# Editing a nanobody against a bacterial glyoxalase

The target was a bacterial glyoxalase, or possibly one domain of it. Its site combined β-strands bearing aromatic side chains with largely polar loops.

Target sequence: MKKKFDKIDHIAIQVKNVKDSLNWYLKNFKCEEIYSDDTWAFLRFNNTKLALVTNIQHPPHFAILDKKINSNQKNVVKHRDNSISKYISDLDGNFIELIKYED

Starting nanobody: QVQLVESGGGLVQAGGSLRLSCTASGRTDSIFVMAWFRQAPGKEREFLATVSWNIPYTYYMDSVKGRFTISRDKGKNTVYLQMDSLKPEDTAVYYCTANLGKPGLFDYWGQGTQVTVSS

Modelled complex:
Amino acid sequence: MKKKFDKIDHIAIQVKNVKDSLNWYLKNFKCEEIYSDDTWAFLRFNNTKLALVTNIQHPPHFAILDKKINSNQKNVVKHRDNSISKYISDLDGNFIELIKYED
Amino acid sequence: QVQLVESGGGLVQAGGSLRLSCTASGRTDSIFVMAWFRQAPGKEREFLATVSWNIPYTYYMDSVKGRFTISRDKGKNTVYLQMDSLKPEDTAVYYCTANLGKPGLFDYWGQGTQVTVSS
């Protein structure tokens, strides 16, 4: 039997132009637009989600579901989709978002 | 509802330095990033630099990289822009702005502070 593992909620990459990149991904892969505006986009794949973000506001990162975070902790941010998250960095400076979706 | 107030603008000779400050008040616990933009006469507002509030991430436009440094003091709810090696083309109104948990959108803007660099 395989052990239970943490779940990667999404991966985020930086793009120069959100609309152009969104159209490129929809043309080149079998994925579905969950959300988009001029400033970011969110794509569904079978096993995860991909965020297209700009370097003005977001570093590249991946997100792990973490039920332990709460809004009382330091450095927790509430997002428009009612999720809360906290960023950490690994030994090499790669960013990881610890994310929990609110009920 | 966040209010942003810039200060530190003024007249400086080319090659000189200025430090801009921007203090946030109101509901500051939700600040995700703060950034500086500028607008020269007859031109569109341009992005300069951003700093994340809770993680060690900054980003600079190439035109100011190495000359400008963005930083923040969370205890004072203040972001700074240290501007060195100033050029006449840096003459503009400098604006502080903030994003509160919204990817890609800057929801709040200051009134701006004038920077004039003489030759």

All structures and binding effects described here were computed, not measured. Numbering runs sequentially along each chain rather than by an antibody scheme.

Initially, the nanobody's CDR2 lay across target Asn55, Ile56, Pro59 and Phe95, CDR1 met His58 and Tyr87, and CDR3 reached Trp40, Gln57 and His79. Each candidate was made by editing the template, the best nanobody so far.

## Valine 33 to asparagine, glycine 104 to leucine

The modelled interaction was about the same, so the template stayed. Binder Asn33 traded valine's contact with target Gln57 for a hydrogen bond to the Ile56 backbone. Binder Leu104 kept its backbone bond to target Gln57, added another to Thr39 and leaned on Gln57 and His58. The extra contacts brought no evident benefit.

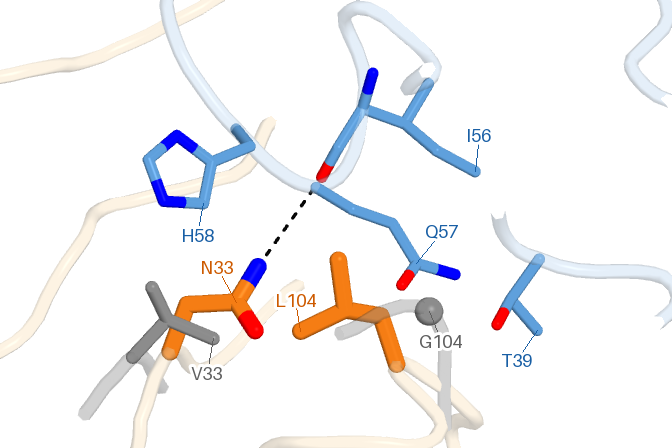
Binder positions 33 and 104, with old side chains gray and the new asparagine and leucine orange, beside target Thr39, Ile56, Gln57 and His58 in blue. Dashes in these pictures mark polar contacts in a single prediction; some don't hold up in repeat predictions, and the text doesn't count them.

## Proline 56 to asparagine, tyrosine 57 to arginine

This pair weakened the modelled interaction. In the template, both binder rings rested on target Phe95, and the tyrosine also lay against His58 and Pro59 while hydrogen-bonding to Gln14 and the Asn55 backbone. The candidate could not be placed reliably, but flexible polar side chains probably covered that surface poorly.

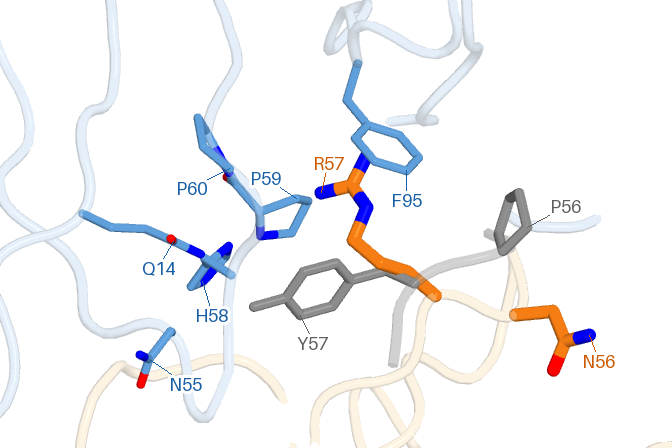
Binder Asn56 and Arg57 laid onto the template's pose, near target Gln14, Pro59 and Phe95.

## Proline 56 to threonine, tyrosine 59 to glutamate

The modelled interaction got weaker, and the pose was uncertain. The edits removed the proline contacting target Phe95 and a tyrosine that both touched and hydrogen-bonded to target Asn55. Either loss could have been responsible.

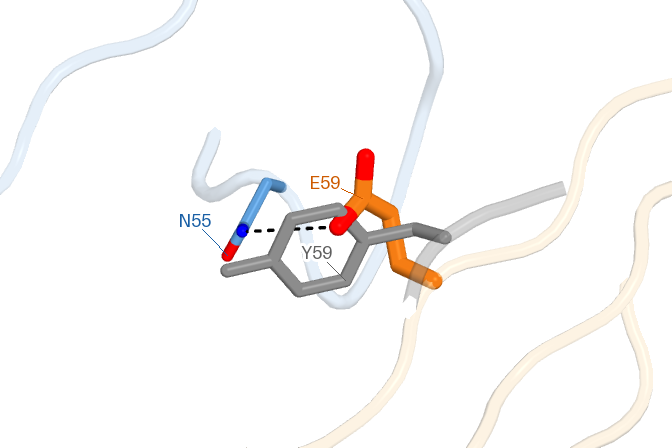
Tyrosine 59 to glutamate, beside target Asn55.

## Proline 103 to tyrosine

This left the modelled interaction essentially unchanged and was not kept. Proline had touched target Trp40 and His58, whereas tyrosine touched Trp40 and Asp81. Binder Lys102 picked up target His58 and a salt bridge to Glu97, so the loop seemed to have found a comparable arrangement.

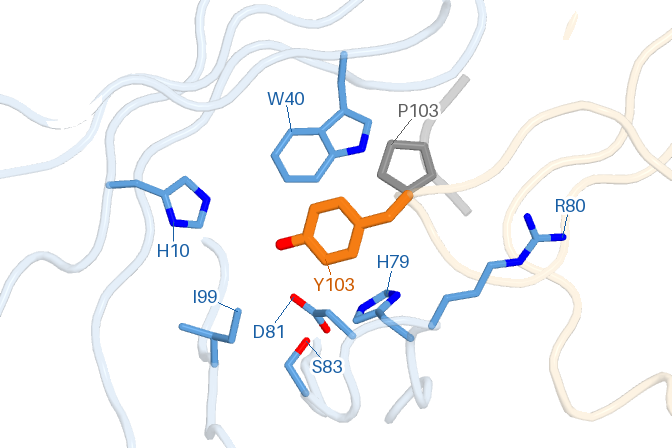
Proline 103 to tyrosine, among target Trp40, His79, Arg80 and Asp81.

## Tyrosine 57 to alanine, asparagine 99 to tyrosine, proline 103 to methionine

Here the modelled interaction became much weaker, with no dependable pose. Alanine could supply neither the ring nor the hydroxyl of binder Tyr57. The other edits replaced a hydrogen-bond partner of target Gln57 and the proline against Trp40, so the blame could not be apportioned.

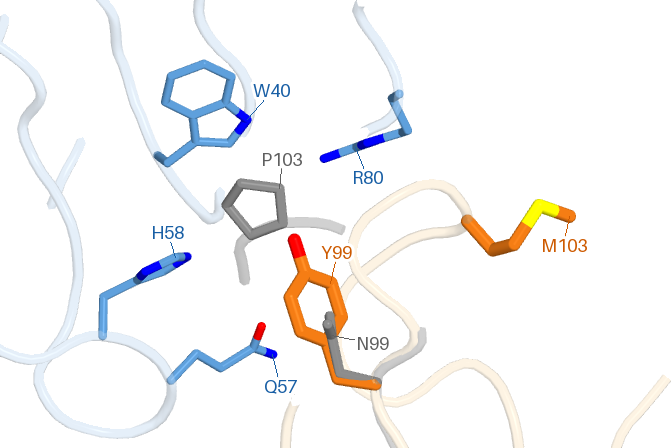
Binder Tyr99 and Met103 laid onto the template's pose, near target Trp40, Gln57, His58 and Arg80.

## Phenylalanine 32 to valine, asparagine 54 to glycine

The modelled interaction weakened sharply. Binder Phe32 had rested against target His58 and Tyr87, and binder Asn54 against target Asn75. The smaller replacements plausibly fell short of those partners, though the structure was too uncertain to tell.

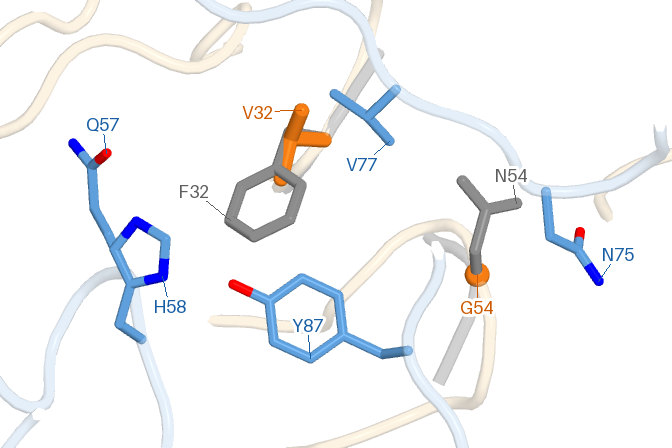
Binder Val32 and Gly54 laid onto the template's pose, near target His58, Asn75 and Tyr87.

## Asparagine 99 to alanine, phenylalanine 106 to tryptophan

The modelled interaction got stronger, and this candidate became the template. Binder Ala99 gave up the hydrogen bond to target Gln57, while binder Trp106 met target Ile56 and Gln57 just as phenylalanine had. The larger ring may have covered them better, but the contacts alone did not explain the gain.

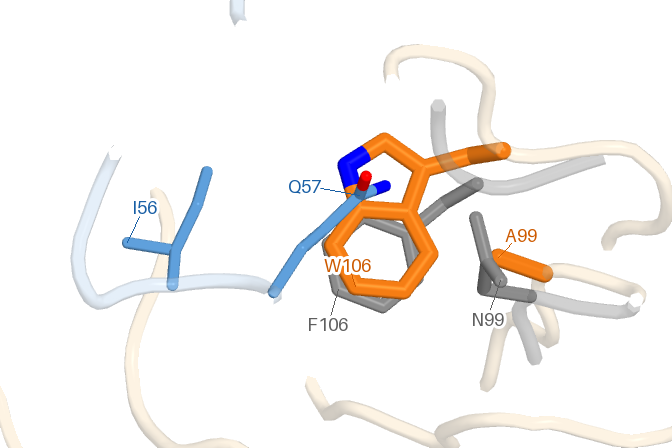
The edits to binder Ala99 and Trp106, beside target Ile56 and Gln57.

## Phenylalanine 32 to tyrosine, lysine 102 to arginine

Together these strengthened the modelled interaction, and both were carried forward. Binder Tyr32 kept a ring against target His58, reached His79 and hydrogen-bonded to His58 and Tyr87.

Where lysine had only grazed the target, binder Arg102 lay against target Trp40 and His79, bonded to His79 through its backbone and formed a salt bridge with Glu97. Its flat, charged guanidinium plausibly suited an acid surrounded by rings. Elsewhere, binder Tyr57 gained contact with target Pro60, and the binder's Leu100 backbone bonded to target Arg80.

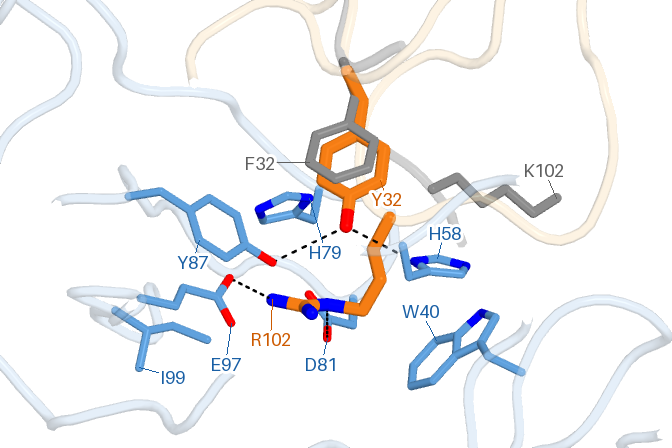
The edits to binder Tyr32 and Arg102, among target Trp40, His58, His79, Tyr87 and Glu97.

## Proline 56 to alanine, tyrosine 57 to glutamate

A much weaker modelled interaction followed, without a trustworthy pose. In the template's geometry, glutamate would have brought a charge to the nonpolar patch of target Pro59, Pro60 and Phe95, probably a poor exchange for a ring. Alanine would also have offered that patch less surface than proline.

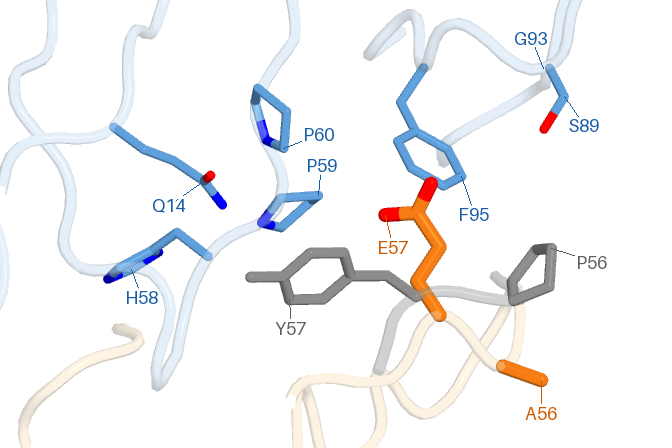
Binder Ala56 and Glu57 laid onto the template's pose, near target Gln14, Pro59, Pro60 and Phe95.

## Tyrosine 57 to glutamine, proline 103 to phenylalanine

The modelled interaction was far weaker, and the nanobody's placement was doubtful. Glutamine could hydrogen-bond but lacked tyrosine's broad face. Binder Pro103 had been making only glancing contacts, so losing the tyrosine seemed the likelier cause, although this candidate did not isolate it.

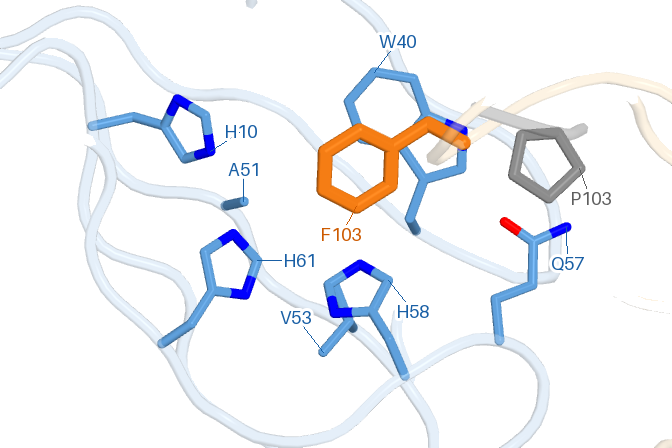
Proline 103 to phenylalanine, with target His10, Trp40, Gln57 and His58.

## Leucine 100 to glycine, proline 103 to tyrosine, leucine 105 to lysine

The modelled interaction grew stronger, and all three edits entered the template. Binder Tyr103 settled against target Tyr35, Trp40, Phe42, Arg80 and Asp81, hydrogen-bonding to Asp81 and, through its backbone, to Arg80. Binder Gly100 and Lys105 merely brushed the target.

The same tyrosine had made no difference alone in the starting nanobody. Glycine's flexibility or the edits adopted since may have helped it seat differently.

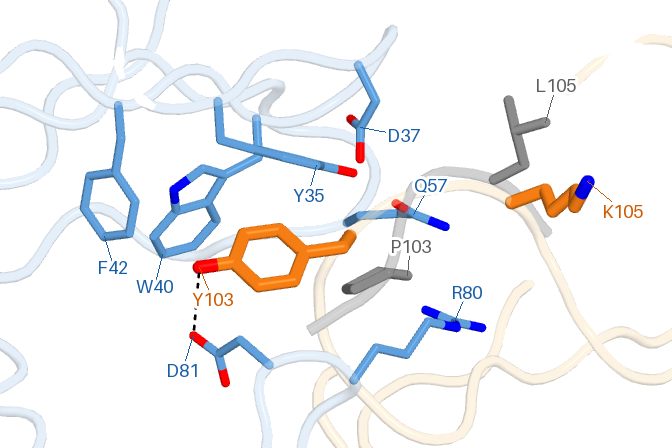
The edits to binder Tyr103 and Lys105, with target Tyr35, Trp40, Phe42, Arg80 and Asp81.

## Serine 30 to asparagine

This edit strengthened the modelled interaction and was kept. Serine had scarcely reached target Val77, whereas the longer asparagine lay against Val77 and Lys78 and hydrogen-bonded to the Lys78 backbone. That hold on the strand apparently outweighed a lost hydrogen bond between binder Arg102 and target Ser83.

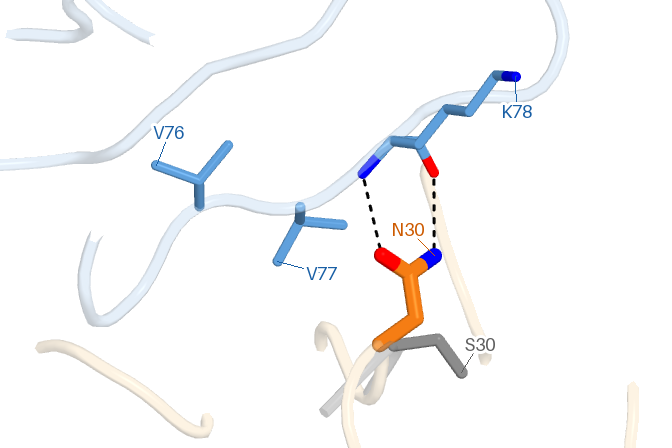
Serine 30 to asparagine, beside target Val76, Val77 and Lys78.

## Tyrosine 32 to arginine, tyrosine 57 to isoleucine, arginine 102 to lysine

The modelled interaction weakened greatly, and no reliable pose emerged. The candidate lacked the binder tyrosines that had met target His58, as well as the guanidinium near target Trp40 and Glu97. Any of these losses could have mattered.

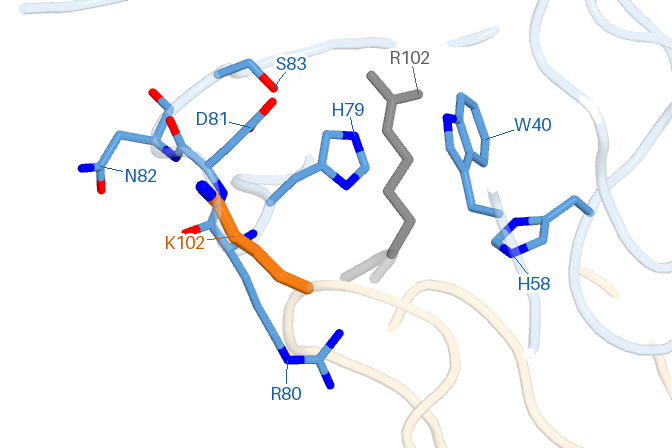
Arginine 102 to lysine, laid onto the template's pose near target Trp40, His79 and Arg80.

## Arginine 102 to lysine, tryptophan 106 to phenylalanine

These reversions made the modelled interaction much weaker. Binder Lys102 kept the salt bridge to target Glu97 and found hydrogen bonds to His10 and His61, but lost the Trp40 contact and the backbone bond to Arg80. Binder Phe106 still met target Gln57, while binder Asn30 let go of target Val77 and Lys78, suggesting a shift extending beyond CDR3.

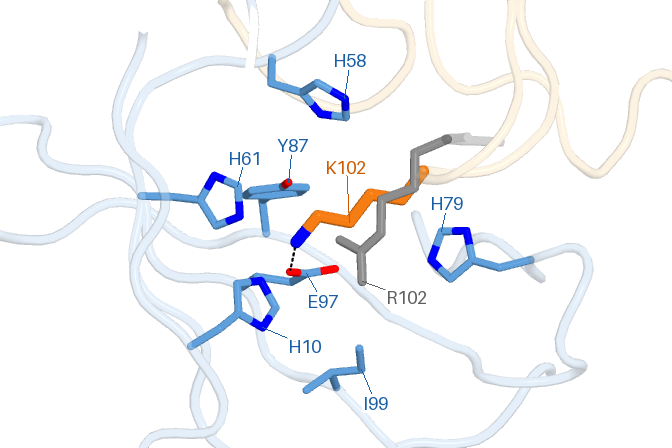
Arginine 102 to lysine, among target His10, His58, His61, His79 and Glu97.

## Arginine 102 to tyrosine

On its own, this edit left the modelled interaction far weaker. Binder Tyr102 hydrogen-bonded to target His10 and Glu97, but the salt bridge, the Trp40 contact and the backbone bond to Arg80 were gone. Binder Asn30, Tyr32 and Tyr57 also lost some packing. A neutral ring apparently could not replace arginine's combination of charge and shape.

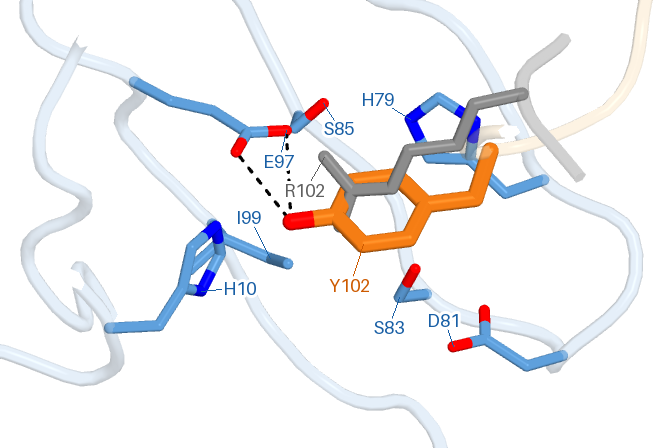
Arginine 102 to tyrosine, among target His10, His79, Asp81 and Glu97.

## Arginine 102 to lysine, lysine 105 to glutamate

The modelled interaction got much weaker. Binder Lys102 again held target Glu97 but missed Trp40, and binder Asn30 again lost its grip. In this template, binder Lys105 had formed a salt bridge with target Asp38, which glutamate could not maintain, probably adding to the cost.

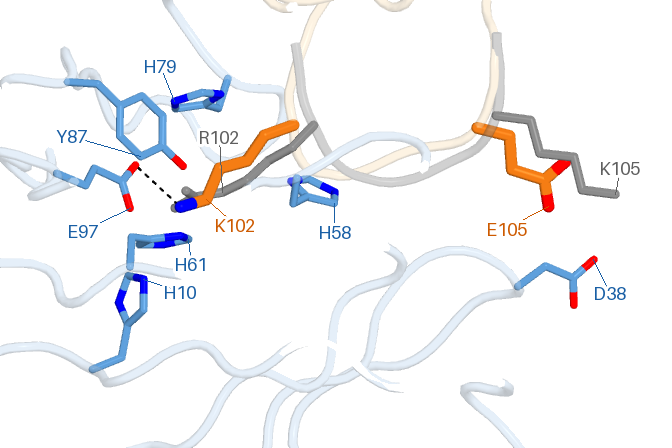
The edits to binder Lys102 and Glu105, with target Asp38, His58, His79 and Glu97.

## Threonine 50 to alanine, tyrosine 103 to glutamate

The result was a far weaker modelled interaction. Binder Ala50 lost threonine's hydrogen bond to the target Ile56 backbone. Binder Glu103 bonded to the backbone of target Arg80 and Asp81, but left Trp40 and put its negative charge near that of Asp81. Repulsion and lost contacts probably outweighed the gains, which included a salt bridge from binder Arg102 to target Asp81.

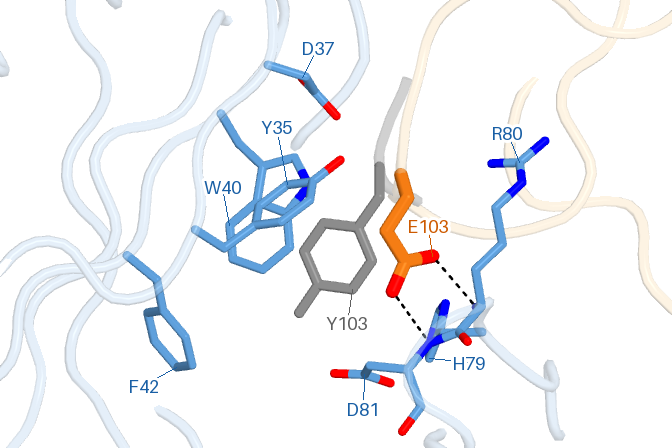
Tyrosine 103 to glutamate, among target Tyr35, Trp40, Arg80 and Asp81.

## The final design and what the target wants

The best design was the template completed by serine 30 to asparagine, which also carried Tyr32, Ala99, Gly100, Arg102, Tyr103, Lys105 and Trp106. Its modelled interaction was far stronger than the starting nanobody's, and its interface was confidently predicted.

Final sequence: QVQLVESGGGLVQAGGSLRLSCTASGRTDNIYVMAWFRQAPGKEREFLATVSWNIPYTYYMDSVKGRFTISRDKGKNTVYLQMDSLKPEDTAVYYCTAAGGRYGKWDYWGQGTQVTVSS

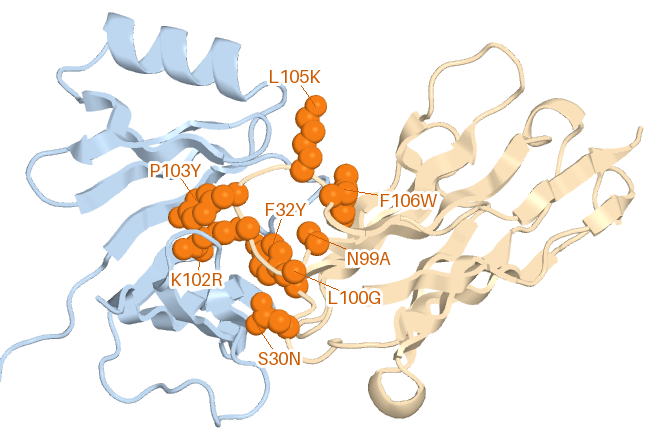
The final complex, with the target pale blue, the binder pale orange and side chains that differ from the start as orange spheres.

In CDR3, the predictions favored arginine at binder position 102, lying against target Trp40 and His79 while pairing with Glu97. Around it they favored a tyrosine at 103 for target Tyr35, Trp40 and Asp81, a positive charge at 105 for target Asp38, a large ring at 106 for target Gln57, and small residues at 99 and 100. These arrived in groups, so their separate contributions remained uncertain.

In CDR1, they favored an amide at 30 that reached the target Lys78 backbone and a hydrogen-bonding aromatic at 32 beside target His58. In CDR2, they favored keeping binder Thr50, Pro56, Tyr57 and Tyr59, which offered rings to the nonpolar patch around target Phe95 and hydroxyls to nearby polar groups. Every candidate lacking Tyr57 was predicted to be weaker, although it was never edited alone.

The predictions argued against trimming the binder's aromatic contacts, placing acids at 57, 59, 103 or 105, and treating lysine or tyrosine as a substitute for Arg102.